Designing a minibinder against a Sel1 repeat protein

The target is a Sel1 repeat family protein from Pseudomonadota. Its site spans several helices and loops, mixing hydrophobic patches with charged side chains.

Target sequence: MSLVSDTESENNEIKKAIDIVSQAFSDKDYGTALTLLKPLADLGIGEALGMLGLAYKTGSGVEPDGIKAVELLQKAVELGDVLAARNLALLYQFGMSNVEQNSEASKKYHQIAQKMGAKYGEFD

Starting binder, 90 residues: MDPPDPASLEFDFNLLYNKYKREGKEAKAKFIGYIMDELGPYLPNHPEKMKEIYELAKSFSDEDLKNPKIKKELKEYLEEVKKELEEEDQ

The predicted pose of the binder on its target:
């Protein structure tokens, strides 16, 4: 077996898995979505970390957990996920049962999201 | 039908952004980002409006959203929505 062939196949499988996870969340099939998502987040896939953090923020298939949401979303921000920064800004704006509302943190992540969004251009 | 769920819709906005980015529909992705930046602080408190704005975002083509006239009209409309939601939250 060739390691190069296995690596290319693994990259294609990861991309396909992200697509399946996205469709499963869209279909509200949280069982399928989370089963596939957790290993991807463990691999350090930024979008997967952002999706898992959002799932804990919104209670989508898991019990809401603000501490877990913040941890996962912060990791996703470090990997360049613009949505994670936006979601952290909203999380701190409203707070959660185990994360106090924090206007200063909310403003910080909003500014981070704006800077990251400028990398891709703005709607204006 | 069931009432709109803000948590589910919040997730749906995120999924839509990433979908458009992967499809190379940059103008659509930017429009979702603009909505989340400008209305994200308000929409979860207004689930019916949140659903309405989600469906609005899906209704434009990538080509439409490159048109400066359409962009201007959408920005003006969304600014009016933002003002309405700010007043309701007071």
């Amino acid at each position: 077996m060739s390691l190069v062939s296995d690596t290319e196949s693994e990259n294609n499988e990861i991309k396909k898995a992200i697509d399946i996870v996205s469709q499963a969340f869209s279909d509200k099939d949280y069982g399928t979505a989370l089963t596939l998502l957790k290993p991807l987040a463990d691999l350090g896939i930024g979008e997967a970390l952002g999706m898992l953090g959002l799932a804990y923020k919104t209670g989508s298939g898991v019990e809401p957990d603000g501490i877990k949401a913040v941890e996962l979303l912060q990791k996703a921000v470090e990997l360049g996920d613009v949505l994670a920064a936006r979601n952290l800004a909203l999380l701190y704006q409203f707070g959660m049962s185990n994360v106090e509302q924090n206007s200063e943190a909310s403003k910080k992540y909003h500014q981070i999201a704006q800077k990251m969004g400028a990398k891709y251009g703005e709607f204006d | 039908m069931d009432p709109p769920d803000p948590a589910s819709l919040e997730f749906d906005f995120n999924l839509l952004y990433n979908k458009y980015k992967r499809e190379g529909k940059e103008a659509k992705a930017k429009f979702i980002g603009y909505i989340m930046d400008e209305l994200g602080p308000y929409l979860p408190n207004h689930p019916e409006k949140m659903k309405e704005i989600y469906e609005l975002a899906k209704s434009f083509s990538d080509e439409d959203l490159k048109n400066p006239k359409i962009k201007k009209e959408l920005k003006e409309y969304l600014e009016e929505v933002k003002k309405e939601l700010e007043e309701e939250d007071q």

All structures and outcomes here are computed predictions, untested by experiment.

At the start, binder helix 1 sets F11 against target F25, L54, A55 and S60, and L15 against target S22, F25 and S26, with salt bridges nearby. Helix 2 crosses target L83, R86 and L90, and helps helices 4 and 5 surround target F123. Each candidate applies edits to the running best, initially this starting binder, and is carried forward only if it improves on it.

Candidate 1. Variant D12T/R22N, scored against the target: a large predicted loss in affinity. Binder D12 originally forms a salt bridge with target K28, and binder R22 with target D19 and E47. The variant cannot be placed reliably, so its contacts are unknown. Removing both charges plausibly matters, but their effects cannot be separated.

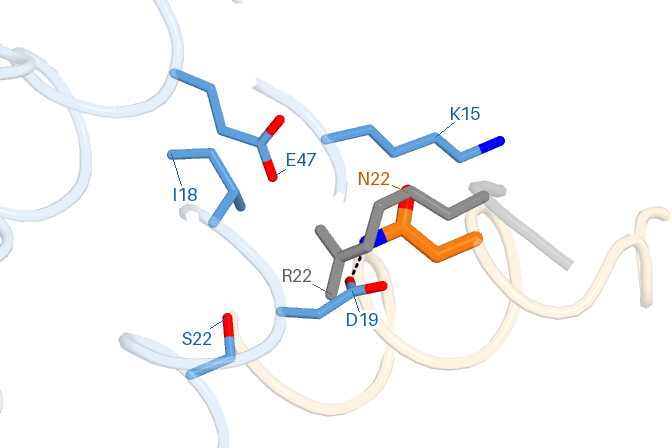
Binder edit R22N near target D19, S22 and E47, with the old side chain gray, the new one orange and target residues blue. Only one of the repeated predictions is pictured each time, with dashes for its possible hydrogen bonds; the discussion ignores those that don't recur across predictions.

Candidate 2. Here is how the L15Q/D37K variant fares: it is predicted to bind worse. Binder Q15 hydrogen-bonds to target S22 and touches M51, but gives up leucine's contacts with F25 and S26. Binder K37 puts a positive charge near target R86, where aspartate makes a salt bridge. Poorer packing and charge repulsion could both contribute.

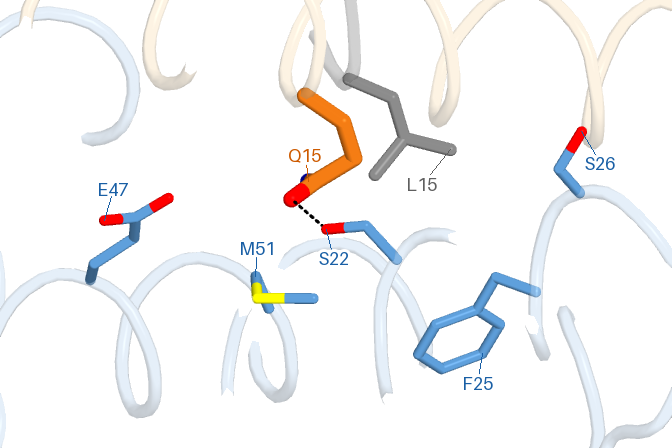
Binder edit L15Q with target S22, F25, S26 and M51.

Candidate 3. Relative to the running best, F11L/P41V is expected to bind worse. Binder L11 keeps target F25 and L54 but no longer reaches A55 or S60, suggesting that leucine underfills the space the ring occupies. Binder V41 still touches target L90 and Q93, though the backbone hydrogen bond to Q93 disappears.

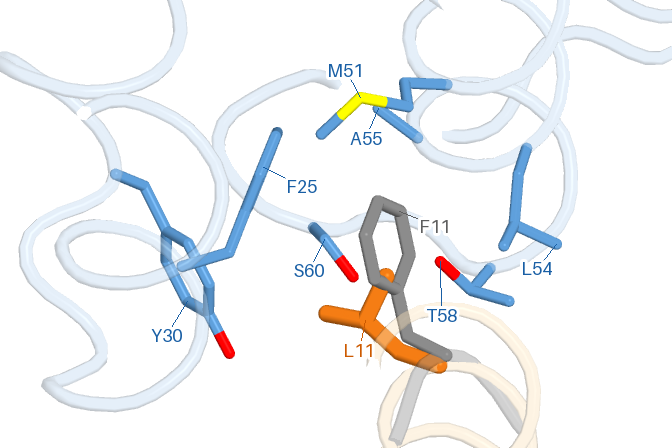
Binder edit F11L with target F25, L54, A55 and S60.

Candidate 4. Variant A7N/N45R, scored against the target: a predicted gain in affinity. Binder position 7 rests on target T58 before and after. Binder N45 only grazes target F94, whereas the longer arginine lies against it. That contact is a plausible source of the gain, although neither edit is tested alone. Both are carried forward.

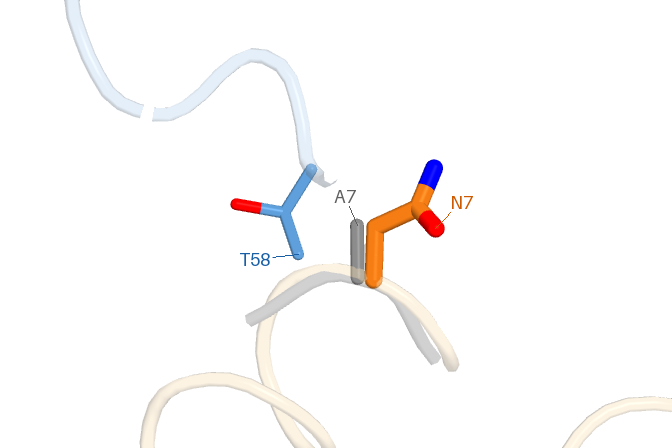
Binder edit A7N beside target T58.

Candidate 5. Take the F11P/N14H/N18K variant: it is predicted to bind far worse. In the running best, binder F11 fills a hydrophobic patch, while N14 and N18 hydrogen-bond to target N87 and E47 respectively. No dependable complex emerges for the variant. Proline lacks a backbone amide hydrogen and may disturb helix 1, but any of the three edits could contribute.

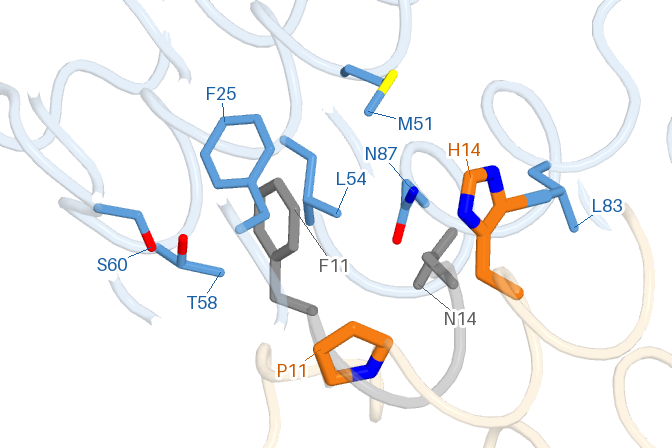
Binder edits N14H and F11P with target F25, L54, L83 and N87.

Candidate 6. Relative to the running best, A27V/P41T is expected to bind worse. Binder V27 makes fuller contact with target F123 than alanine does. Binder T41 trades proline's packing against target L90 for contact and a hydrogen bond with Q93, and binder L15 loses target S26. The new contacts apparently do not repay what is lost.

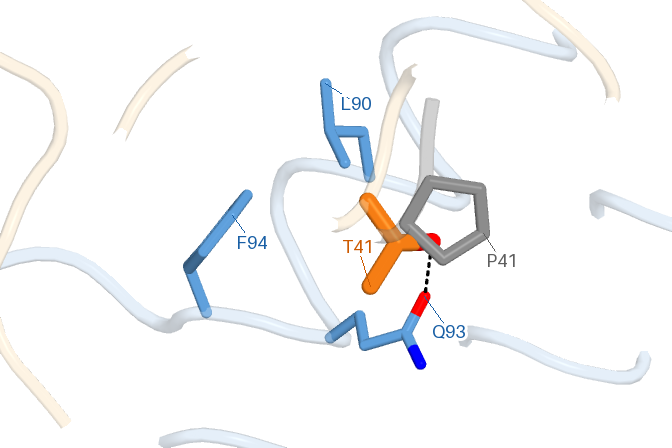
Binder edit P41T with target L90, Q93 and F94.

Candidate 7. Variant N18R, scored against the target: a computed gain in affinity. Binder N18 engages only target E47. Arginine forms salt bridges with target E47 and D81 and also lies along M51 and L83. A long side chain with a positive tip seems well matched to hydrophobic surface bordered by acids. This single edit earns the credit and is carried forward.

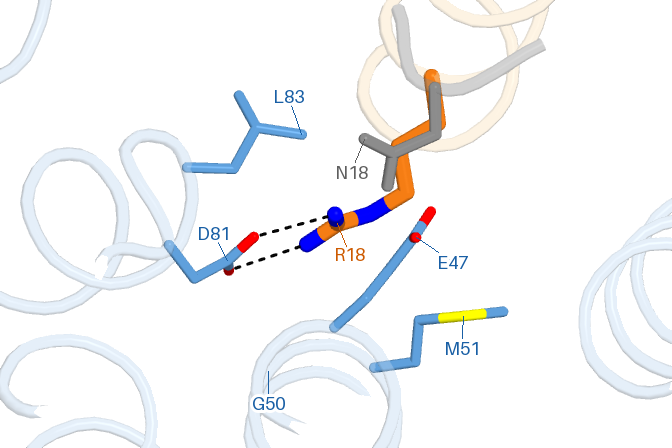
Binder edit N18R with target E47, M51, D81 and L83.

Candidate 8. Here is how the N7S/L15I variant fares: it is predicted to bind far worse. Binder S7 keeps target T58, but binder I15 holds only target S22, losing F25 and S26. Further away, binder P41 loses target L90, Q93 and F94. Isoleucine branches closer to the backbone than leucine, so shape may matter here as well as hydrophobicity.

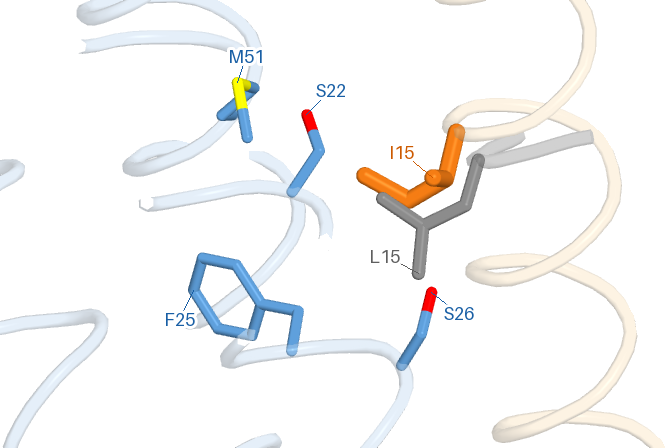
Binder edit L15I with target S22, F25 and S26.

Candidate 9. Relative to the running best, R18M/R22N/G33D is expected to bind far worse. Binder M18 retains only target M51, losing L83 and the salt bridges to E47 and D81. Binder N22 touches target K15 and D19 but cannot pair charges with D19. A new salt bridge from binder D33 to target R86 seems insufficient to offset the two missing arginines.

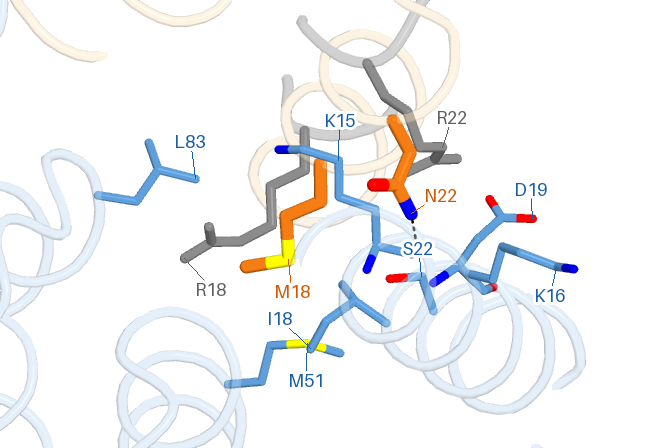
Binder edits R18M and R22N with target K15, D19, M51 and L83.

Candidate 10. Variant M36Y, scored against the target: essentially no change in predicted affinity. Binder M36 touches target L83, while tyrosine instead meets target R86 and L90 and hydrogen-bonds to N87. The exchange appears roughly even, a reminder that an added hydrogen bond need not improve a design. Methionine stays.

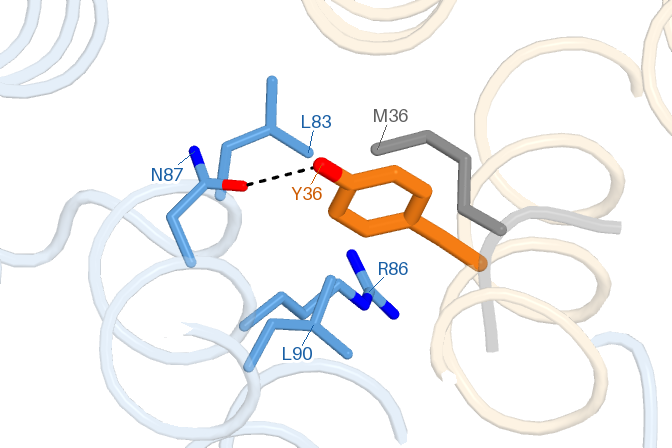
Binder edit M36Y with target L83, R86, N87 and L90.

Candidate 11. Take the K21R/G33Y variant: it is predicted to bind better. Binder G33 scarcely reaches target R86. Tyrosine covers target V82, L83 and R86 and hydrogen-bonds to the backbone of A113. Binder R21 reaches target Y120, where lysine has no lasting contact. The ring plausibly fills unused space, and the pair improves the design although binder D37 loses its salt bridge to target R86. Both edits are carried forward.

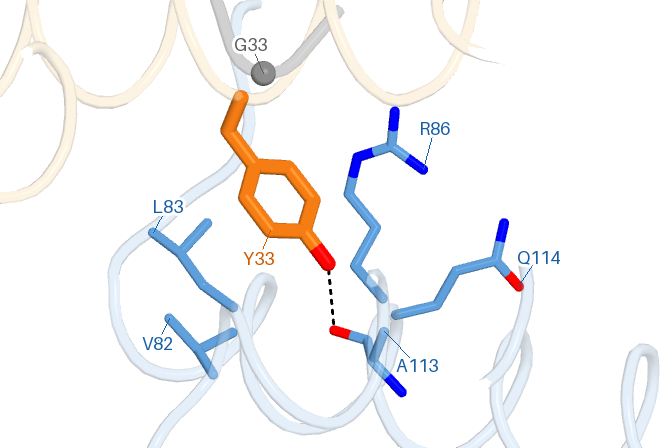
Binder edit G33Y with target V82, L83, R86 and A113.

Candidate 12. Relative to the running best, Y33V/M36R is expected to bind far worse. Binder V33 keeps only target R86, giving up V82, L83 and the hydrogen bond to A113. Binder position 36 leaves target R86 and hydrogen-bonds to N87. Losing the ring probably hurts, and a new positive charge near target R86 may add to the cost.

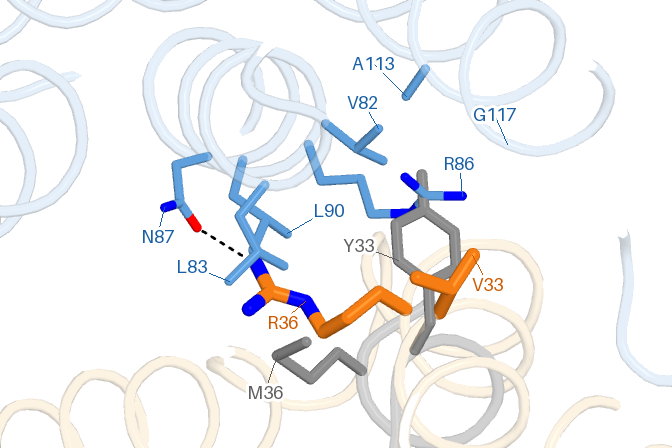
Binder edits Y33V and M36R with target V82, L83, R86, N87 and A113.

Candidate 13. Variant N7I/R18N, scored against the target: a large predicted loss in affinity. Binder I7 still touches target T58. Binder N18 touches target E47 but lacks arginine's salt bridges and its reach to M51 and L83. The salt bridge from binder D12 to target K28 also goes. Given candidate 7, the reversal at position 18 is the likelier cause.

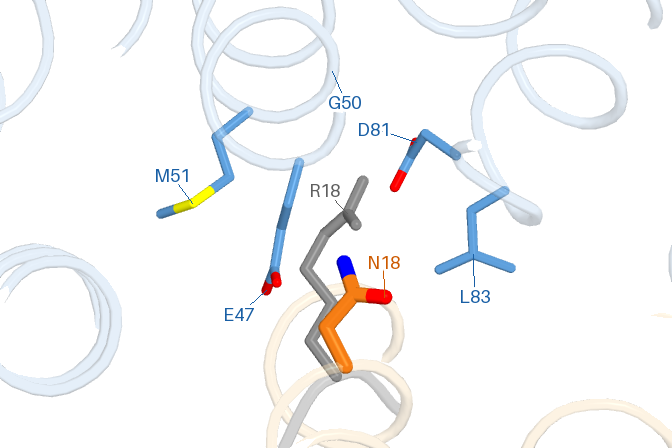
Binder edit R18N with target E47, M51, D81 and L83.

Candidate 14. Here is how the R21L/G40F variant fares: it is predicted to bind about the same. Binder L21 lets go of target Y120. Binder F40 settles on target L90, which glycine only brushes, while binder P41 loses that same partner. The ring may simply take over its neighbour's role. Neither edit is kept.

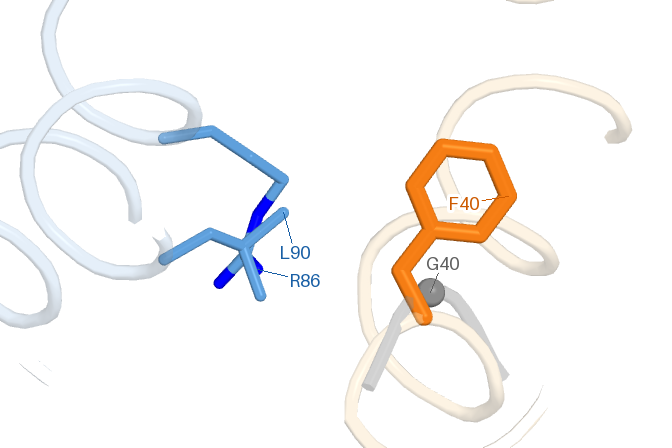
Binder edit G40F with target R86 and L90.

Candidate 15. Relative to the running best, F11M/R18N/Y33G is expected to bind worse. Binder M11 keeps target F25, L54 and A55 but loses S60. Binder N18 offers a hydrogen bond to target E47 in place of salt bridges, and binder G33 vacates target V82 and L83. Binder D37 regains its salt bridge to target R86, though the contacts do not clearly explain why the loss is milder than in candidate 13.

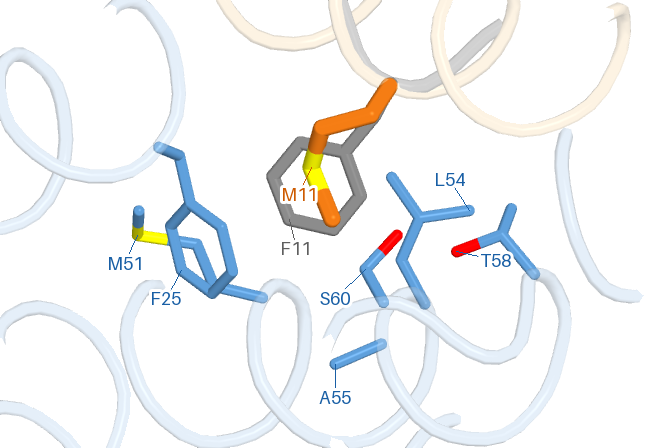
Binder edit F11M with target F25, L54, A55 and S60.

Candidate 16. Variant S8E/G40M/K71R, scored against the target: a modelled gain in affinity. Binder E8 loses serine's hydrogen bond to target K28, and binder R71 keeps target F123 but drops D124. Binder M40 gains packing against target L90, this time with binder P41 still in contact. Flexible methionine may fit well here, but the mixed contacts single out no cause. All three edits are carried forward.

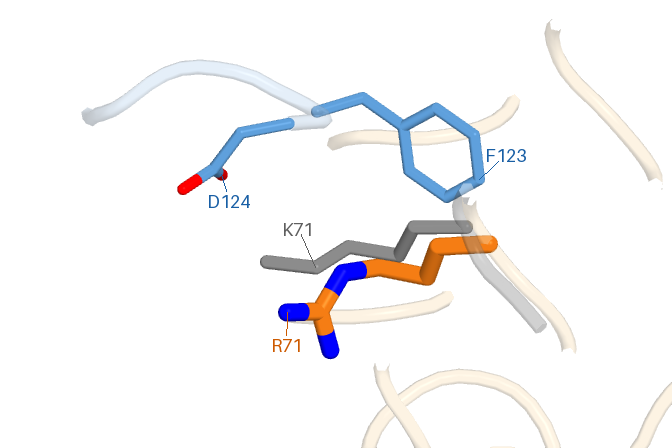
Binder edit K71R with target F123 and D124.

Candidate 17. Take the D12P/L15I variant: it is predicted to bind far worse. Binder P12 loses the salt bridge to target K28, although binder E8 takes it over. Binder I15 again keeps target S22 and loses F25. Proline within helix 1 and a poor fit for isoleucine are both reasonable suspects.

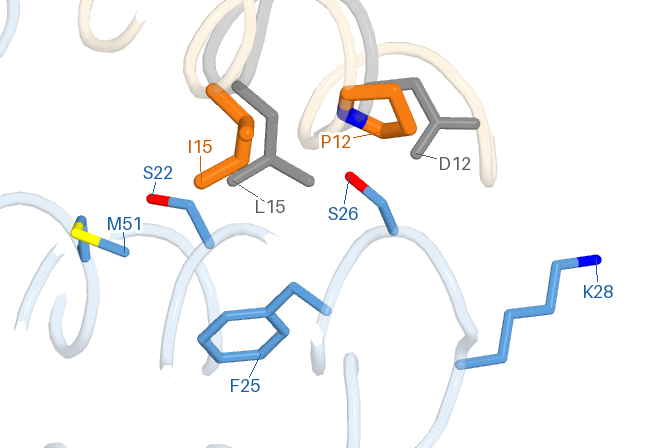
Binder edits L15I and D12P with target S22, F25 and K28.

Candidate 18. Relative to the running best, R21V is expected to bind about the same. Valine gives up arginine's contact with target Y120, and binder Y33 loses target G117. Those contacts therefore seem dispensable, which points to G33Y as the more useful edit in candidate 11. Arginine stays.

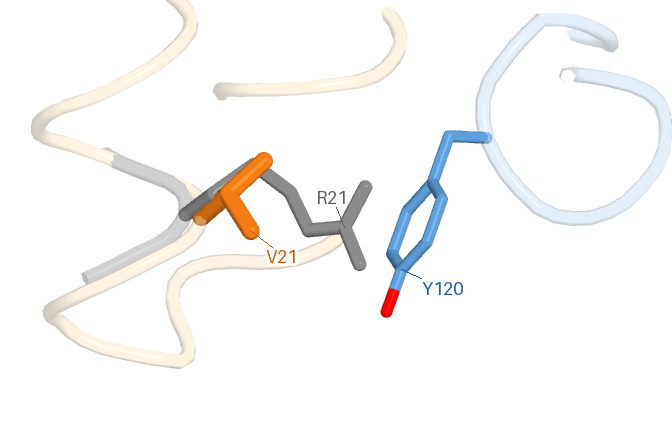
Binder edit R21V beside target Y120.

Candidate 19. Variant Y17E/Y34W, scored against the target: essentially no change in computed affinity. Binder E17 keeps target L83 but loses V82, and binder W34 meets target F123 as tyrosine does. Binder K30 shifts from target G121 and F123 to Y120. These rearrangements appear to balance, and neither edit is kept.

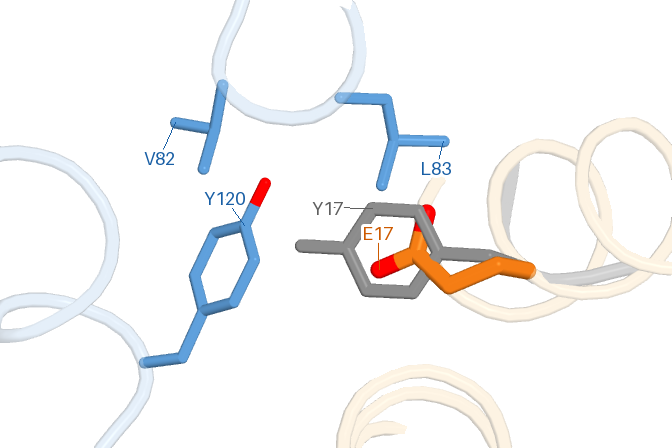
Binder edit Y17E with target V82, L83 and Y120.

The overall best is candidate 16, which carries A7N, S8E, N18R, K21R, G33Y, G40M, N45R and K71R. It is predicted to bind far better than the starting design, and its interface is modelled with confidence.

Final sequence: MDPPDPNELEFDFNLLYRKYRREGKEAKAKFIYYIMDELMPYLPRHPEKMKEIYELAKSFSDEDLKNPKIRKELKEYLEEVKKELEEEDQ

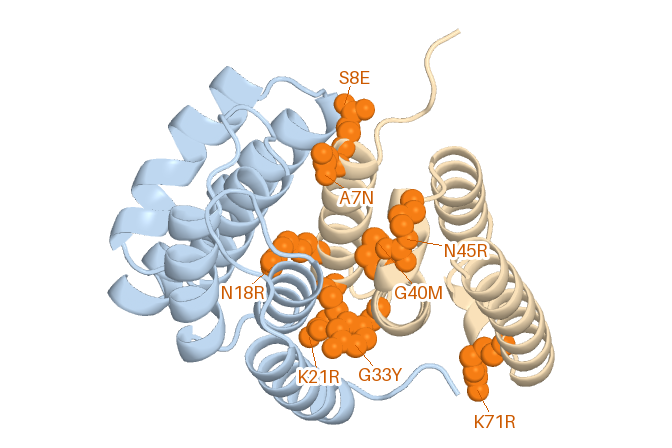
The whole final complex, with the target pale blue, the binder pale orange and side chains that differ from the start as orange spheres.

What does this target want from a binder? The predictions most clearly favor arginine at binder position 18, long enough to cross target M51 and L83 and pair with E47 and D81. They also favor tyrosine at binder position 33, covering target V82 and L83 and hydrogen-bonding to the backbone of A113. Around target F25, they favor binder F11 and L15. Every candidate replacing either fares worse, although always alongside other edits. With the same caveat, they favor an acid at binder position 12 facing target K28, and arginine at binder position 22 facing target D19 and E47.

Further along the interface, the favored design places binder M40 and P41 on target L90, binder R45 on target F94, and binder D37 opposite target R86. Aromatic and long side chains, including binder F31, Y34, L65 and R71, surround target F123. Binder positions 17, 21 and 34 tolerate the replacements tried, and position 36 accepts tyrosine.

The predictions argue against proline within helix 1, isoleucine or glutamine at binder position 15, smaller residues at 11, 18 and 33, and new positive charges near target R86. They tend to favor side chains that add packing or complementary charge while leaving the central contacts of helix 1 intact.